The target is a tRNA methyltransferase from Pontibacillus, possibly just one domain of it. The site is mostly helical, with hydrophobic side chains interspersed with polar and charged ones.

Target sequence: MKKVISQVVKQKIRNLSVHDLLEQSREFNVPLTKSQATEIVAFLKNSNLNPLDEKDRMKALKKLAQITDPKTAQKVNKIFQEMIKENGLSHWF

Starting nanobody: QLQLVESGGGLVQAGGSMRLSCAASRNLGMMRVGWHRQAPGKQRELVAKILLSVTDYADSVKGRFTISRDNTKNTVYLQMNSLKVEDTAVYYCAALDLLFLKLYWGQGTQVTVSS

The two are predicted to dock like this:
Amino acid sequence: MKKVISQVVKQKIRNLSVHDLLEQSREFNVPLTKSQATEIVAFLKNSNLNPLDEKDRMKALKKLAQITDPKTAQKVNKIFQEMIKENGLSHWF
Amino acid sequence: QLQLVESGGGLVQAGGSMRLSCAASRNLGMMRVGWHRQAPGKQRELVAKILLSVTDYADSVKGRFTISRDNTKNTVYLQMNSLKVEDTAVYYCAALDLLFLKLYWGQGTQVTVSS
Repeated sequence: MKKVISQVVKQKIRNLSVHDLLEQSREFNVPLTKSQATEIVAFLKNSNLNPLDEKDRMKALKKLAQITDPKTAQKVNKIFQEMIKENGLSHWF
Repeated sequence: QLQLVESGGGLVQAGGSMRLSCAASRNLGMMRVGWHRQAPGKQRELVAKILLSVTDYADSVKGRFTISRDNTKNTVYLQMNSLKVEDTAVYYCAALDLLFLKLYWGQGTQVTVSS
């Protein structure tokens, strides 16, 4: 199951648009500018990250802090941890 | 907006079979779909899941339950065979978006297994 999850997430990243990210950022109450969202999407598409790998997630959070600010990256990490806990997904990470 | 509607629940005798359906309002795409159940006084538990063609099951249902999908009908099924009284629960279909970790739930369908 974990191998197919990684494959699907990579496919979803390949199809991710700036519009989609901005829509989701508003729903999660994480304000992003169009410029910031554009840089984030470009990073995700070019980085070949494995989202199930802790080291790759930490690289992504560091890059997010550089594109936005450390407070925004901390908020996103908190949301991520809350979503994992609420949905019973801790065993994936 | 994604809506999930379960059907096919009801009363069945122990040793019997039943098939549940989870109809989606739109294409499920590359979402992980799972069947969860909640017995009275117990926590909701995942019993079967499917992503693309890859399936997985809780130990308590392996060999008795089969999850499948029909992409042309936007529907996921749970075939339940050799039913036991302990399988009595409300069964919920859930779809998980793997990129944003958003989980969509159906309203549930009651399955009651009598001895």

Numbering runs sequentially along each chain, without an antibody scheme. Every structure and outcome here is a computed prediction, with no lab measurement behind it. All substitutions are in the nanobody, whose binding loops are CDR1, CDR2 and CDR3. Each mutant is built on and compared with the current lead, initially the starting design.

If we change leucine 52 to arginine, would you predict a stronger or weaker binder?

Result: Predicted stronger, and this becomes the current lead. Arginine keeps this CDR2 position's packing against target Val4 and Val8 and adds a hydrogen bond to target Gln11. Its long stem can stand in for leucine while its tip reaches a polar partner.

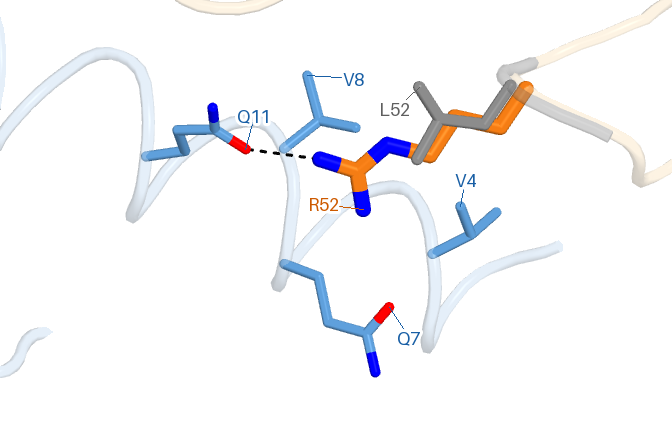
Leucine 52 to arginine, with the old side chain gray, the new one orange, and target Val4, Gln7, Val8 and Gln11 blue. Only one of the repeated predictions is pictured each time, with dashes for its possible hydrogen bonds; the description keeps to bonds found in a majority of the models.

Does changing leucine 98 to tyrosine improve, impair or maintain predicted binding?

Result: It likely impairs it. In CDR3, Leu98 rests against target Ile5, Val8 and Trp92. Tyrosine loses the Val8 contact, suggesting that a flat ring fits less well than a branched chain.

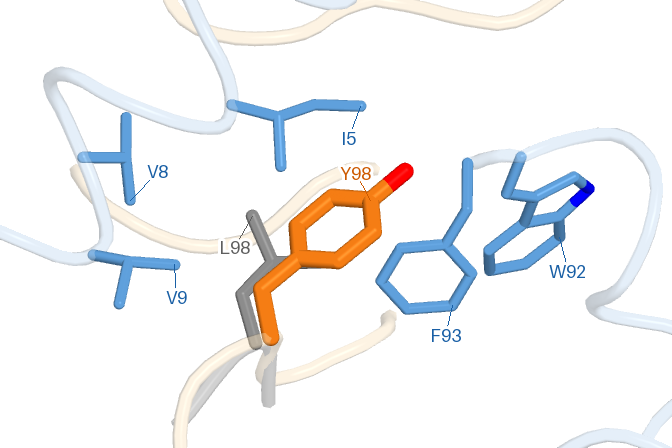
Leucine 98 to tyrosine, beside target Ile5, Val8 and Trp92.

Weaker or stronger: the binder with arginine 52 changed to asparagine?

Result: Predicted much weaker. Asparagine loses the hydrogen bond to target Gln11 and only grazes target Val4 and Val8. It is probably too short and polar to cover them.

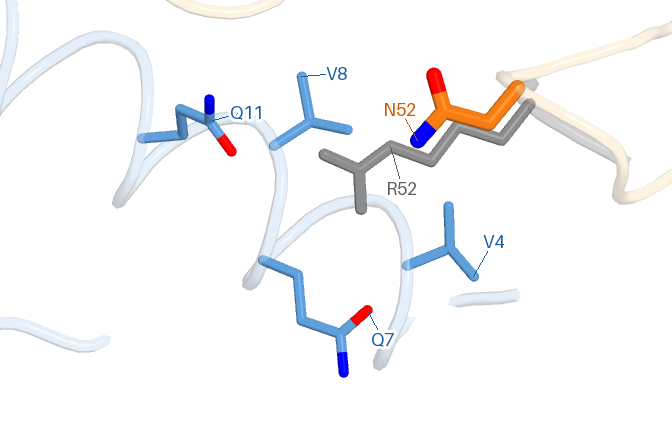
Arginine 52 to asparagine, beside target Val4, Val8 and Gln11.

Can you tell whether changing glycine 29 to glutamate and methionine 31 to aspartate loses or gains affinity?

Result: The mutant gains predicted affinity, and both substitutions carry forward. Neither CDR1 position had a steady contact before. Glu29 still has none, but Asp31 forms a salt bridge with target Lys12, while binder Val54 slips off target Val4. The new charge pair is a plausible cause, though neither substitution is tested alone.

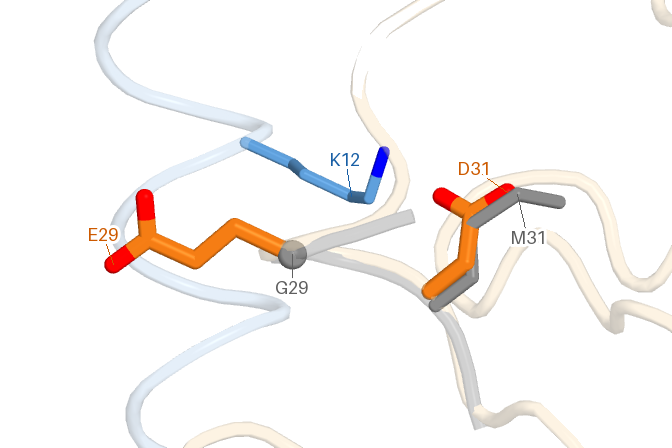
Glycine 29 to glutamate and methionine 31 to aspartate, with target Lys12.

Claim: changing methionine 30 to leucine and leucine 96 to methionine makes a better binder. Agree or disagree?

Result: Disagree; predicted binding is about equal, so the lead stays. In CDR1, Leu30 keeps methionine's contacts with target Val8, Gln11 and Lys12. In CDR3, Met96 keeps target Leu89 but loses target Trp92. New packing elsewhere, on target Val4, Asn87 and Leu89, may compensate.

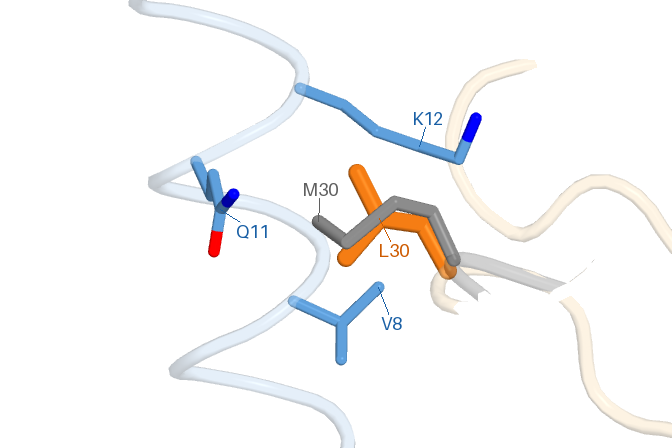
Methionine 30 to leucine, beside target Val8, Gln11 and Lys12.

If we change leucine 28 to isoleucine and arginine 52 to leucine, is the binder stronger or weaker?

Result: Neither; the prediction is comparable to before. Position 28 in CDR1 has no steady contact either way. Both arginine and leucine at 52 cover target Val4 and Val8, and in this lead arginine has no steady hydrogen bond to lose.

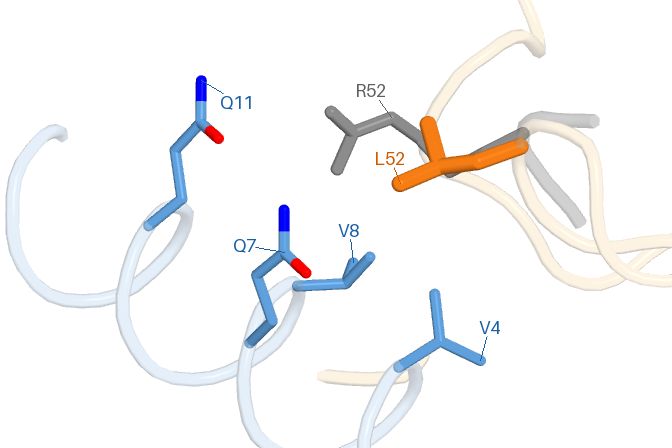
Arginine 52 to leucine, beside target Val4, Val8 and Gln11.

Would you estimate that changing aspartate 97 to threonine improves, impairs or maintains binding?

Result: It is predicted to impair binding severely. Asp97 in CDR3 forms a salt bridge with target Lys12, which neutral threonine cannot replace. That loss is the likely cause, but the mutant cannot be placed reliably on the target, so its contacts are unknown.

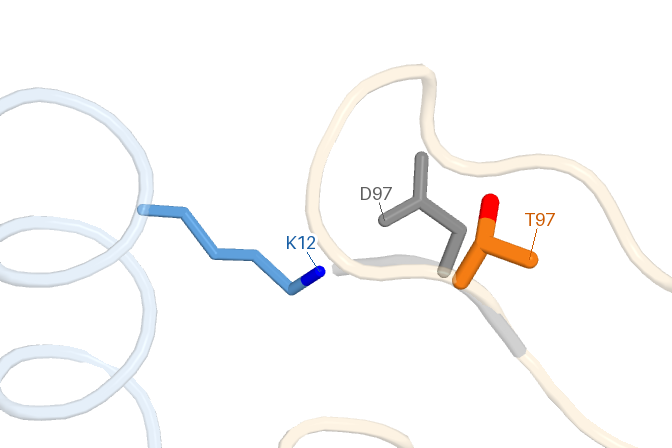
Aspartate 97 to threonine near target Lys12, with the mutant laid onto the earlier design's pose.

Weaker or stronger: the mutant taking arginine 32 to serine and leucine 103 to phenylalanine?

Result: Neither, as modelled. In CDR1, Ser32 still touches target Trp92 but loses arginine's hydrogen bond to its backbone. In CDR3, the larger Phe103 keeps target Trp92 and also reaches target Asn87 and Leu89. Gains and losses may cancel, and the lead stays.

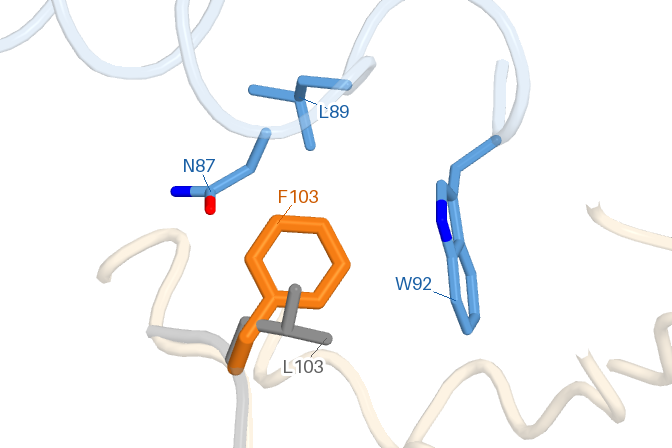
Leucine 103 to phenylalanine, beside target Asn87, Leu89 and Trp92.

Does changing arginine 32 to methionine lose or gain affinity relative to the current lead?

Result: It gains predicted affinity and takes the lead. Methionine gives up the backbone hydrogen bond to target Trp92 but still packs against that residue, and adds target Ile5. Binder Lys49 takes over the hydrogen bond and touches target Met1, while binder Val54 regains target Val4. A flexible, uncharged side chain seems to suit this hydrophobic patch.

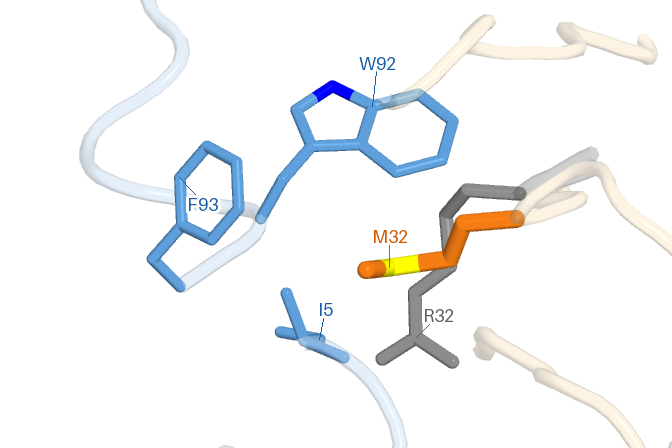
Arginine 32 to methionine, beside target Ile5, Trp92 and Phe93.

Claim: changing arginine 52 to tyrosine improves on the current lead. Agree or disagree?

Result: Disagree; computed binding is about equal. Arginine's hydrogen bond to target Gln11 is back in this lead, and tyrosine loses it. The ring still covers target Val4 and Val8, which appears to be enough.

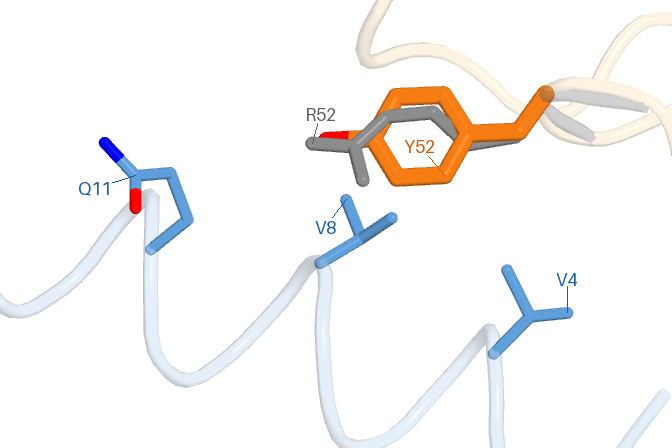
Arginine 52 to tyrosine, beside target Val4, Val8 and Gln11.

If we change valine 54 to glutamate and phenylalanine 100 to threonine, would you expect stronger or weaker binding?

Result: Neither; predicted binding is comparable. In CDR2, Glu54 retains valine's packing on target Met1 and Val4 and adds a hydrogen bond to the Met1 backbone. In CDR3, Phe100 spans target Leu16, Leu21, Gln24 and Phe28, whereas threonine reaches only Gln24. The new bond might offset the lost packing, but the effects cannot be separated.

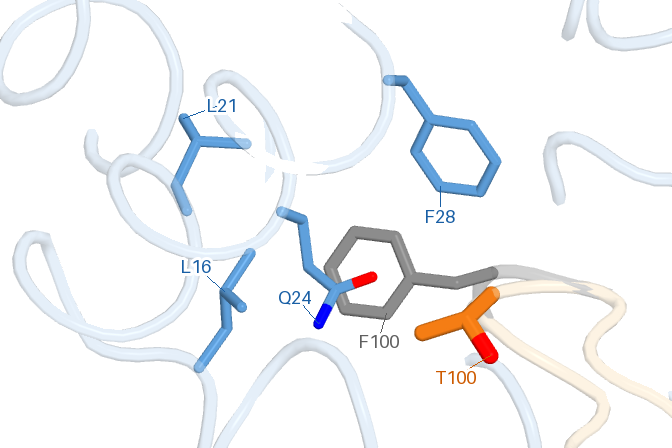
Phenylalanine 100 to threonine, beside target Leu16, Leu21, Gln24 and Phe28.

Does changing methionine 30 to leucine alone improve, impair or maintain binding?

Result: It likely maintains predicted binding. Leucine stays against target Val8 and Gln11 and drops methionine's contact with target Lys12, apparently at little cost.

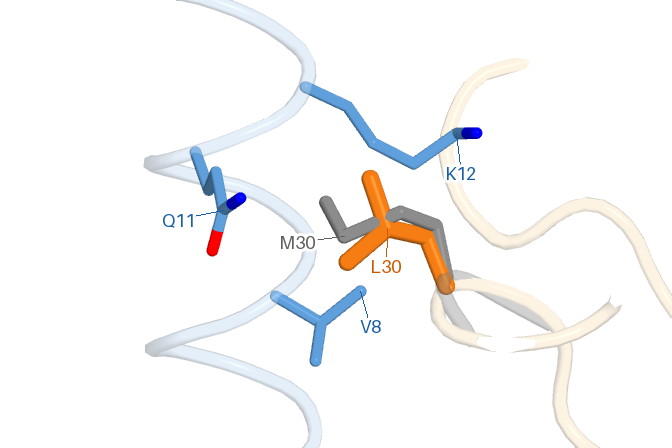
Methionine 30 to leucine, with target Val8, Gln11 and Lys12.

Weaker or stronger: the mutant taking arginine 52 to leucine and aspartate 56 to glutamate?

Result: Neither, by prediction. Leu52 covers target Val4 and Val8 but cannot hydrogen bond to target Gln11. Also in CDR2, the longer Glu56 settles against target Met1, which aspartate only brushed. The trade brings no clear benefit.

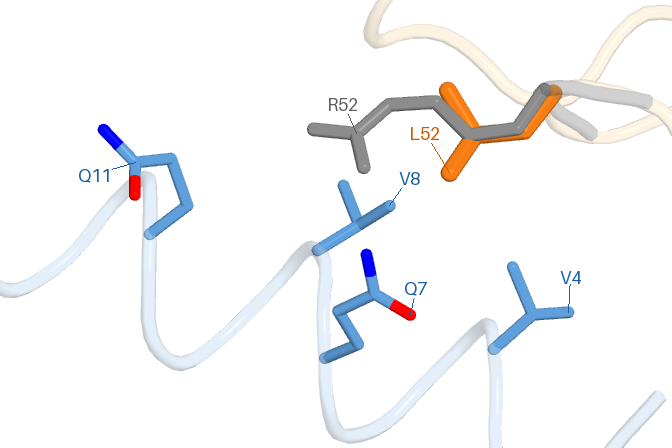
Arginine 52 to leucine, with target Val4, Val8 and Gln11.

Can you tell whether changing leucine 51 to glutamate and alanine 94 to methionine loses or gains affinity?

Result: Predicted affinity falls sharply. In the lead, Leu51 in CDR2 lies against target Val4, Ile5 and Val8, and Ala94 in CDR3 against target Trp92. No dependable arrangement emerges for the mutant. A charge on a hydrophobic surface could be responsible, as could crowding by methionine, or both.

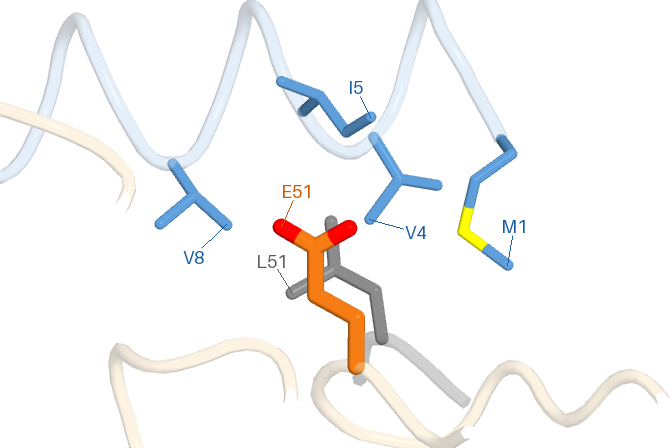
Leucine 51 to glutamate, with target Met1, Val4, Ile5 and Val8.

Claim: changing valine 33 to phenylalanine makes a better binder. Agree or disagree?

Result: Disagree; modelled binding is about equal. Either side chain at this CDR1 position only skims target Trp92, so the extra bulk seems to add nothing to the interface.

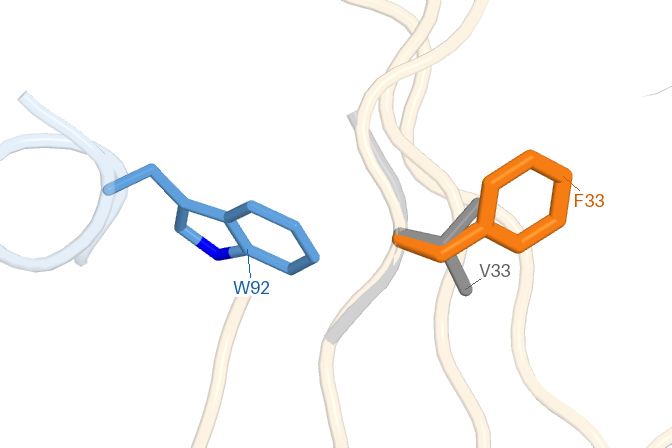
Valine 33 to phenylalanine, with target Trp92.

If we change only arginine 52 to leucine, would you call the binder stronger or weaker?

Result: Neither; predicted binding is comparable, and arginine stays. Packing on target Val4 and Val8 survives, while the bond to target Gln11 and binder Met30's contact with target Lys12 disappear. Arginine's early advantage no longer shows in this lead, and the contacts do not explain why.

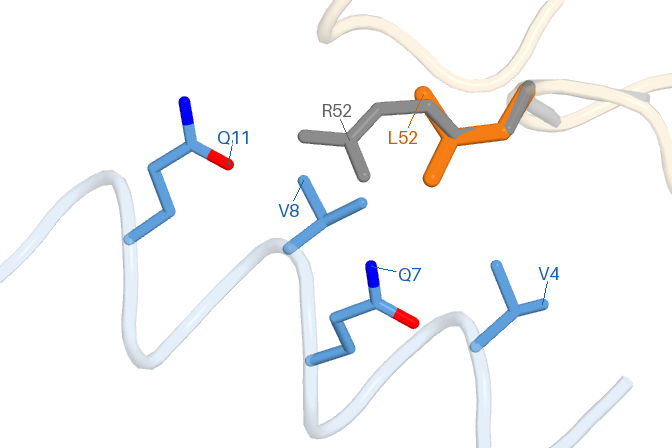
Arginine 52 to leucine, near target Val4, Val8 and Gln11.

Would you estimate that changing phenylalanine 100 to leucine improves, impairs or maintains binding?

Result: It likely impairs predicted binding. Leucine keeps target Gln24 but loses target Leu16, Leu21 and Phe28, suggesting that the ring's reach matters. Threonine lost the same contacts without a net penalty, but came with a second substitution that may have compensated.

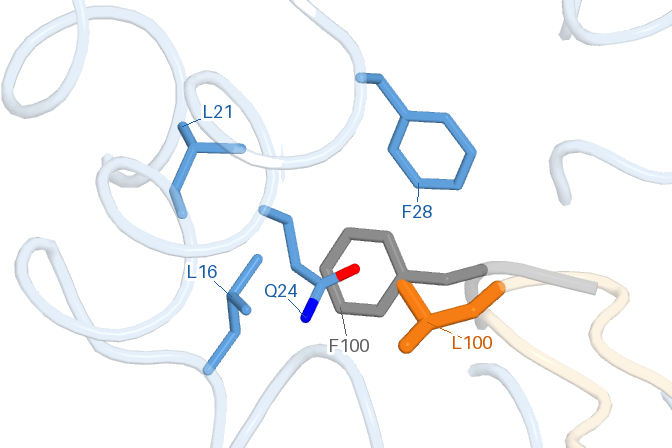
Phenylalanine 100 to leucine, beside target Leu16, Leu21, Gln24 and Phe28.

Weaker or stronger: the binder with leucine 101 changed to glutamine?

Result: Predicted weaker. Leu101 in CDR3 nestles against target Phe80 and Met83, and glutamine keeps only Phe80. Its polar amide is probably a poor match for these oily neighbors.

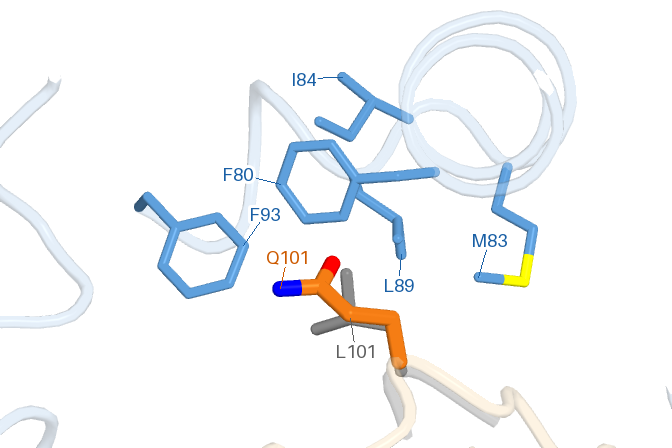
Leucine 101 to glutamine, beside target Phe80, Met83, Ile84 and Leu89.

Does changing leucine 101 to glutamate lose or gain affinity relative to the current lead?

Result: It loses predicted affinity. Leucine's packing gives way to glancing contact with target Phe80, Met83, Ile84 and Leu89. None offers a positive charge to pair with glutamate, which likely makes it costly to bury.

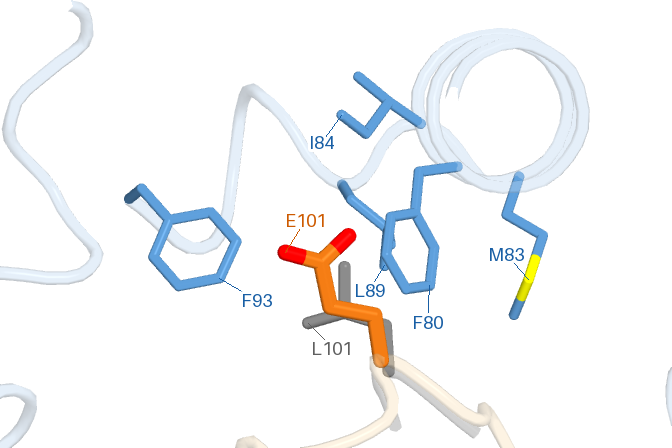
Leucine 101 to glutamate, beside target Phe80, Met83, Ile84 and Leu89.

The best design overall carries leucine 52 to arginine, glycine 29 to glutamate, methionine 31 to aspartate and arginine 32 to methionine. It is predicted to bind far better than the start, with a confidently modelled interface.

Final sequence: QLQLVESGGGLVQAGGSMRLSCAASRNLEMDMVGWHRQAPGKQRELVAKILRSVTDYADSVKGRFTISRDNTKNTVYLQMNSLKVEDTAVYYCAALDLLFLKLYWGQGTQVTVSS

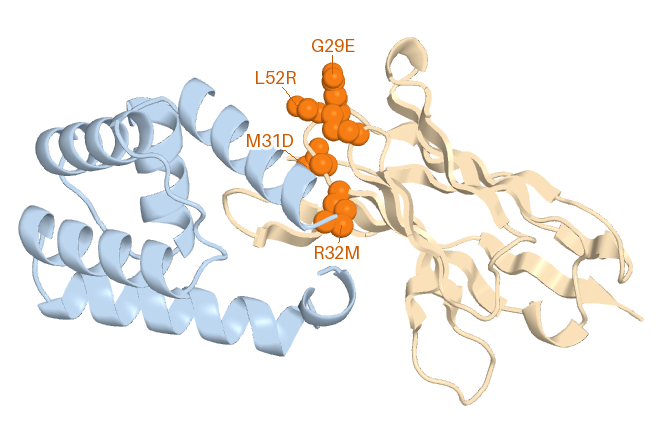
The final complex, with the target pale blue, the binder pale orange and the side chains that differ from the start as orange spheres.

The predictions favor a broad hydrophobic interface, much of it carried by CDR3. That means leucine at binder position 98 against target Ile5 and Val8, phenylalanine at 100 reaching target Leu16, Leu21 and Phe28, and leucine at 101 against target Phe80 and Met83. In the other loops, they favor methionine at 32 against target Ile5 and Trp92, and the best design keeps leucine at 51 on target Val4, Ile5 and Val8. Binder position 52 needs enough side chain to cover those target valines, which arginine, leucine and tyrosine all supply in the final design.

They also favor negative charge near target Lys12, from binder Asp97 and possibly Asp31. The substitutions to avoid in the binder are threonine at 97, asparagine at 52, tyrosine at 98, leucine at 100, polar or acidic side chains at 101, and glutamate at 51 together with methionine at 94.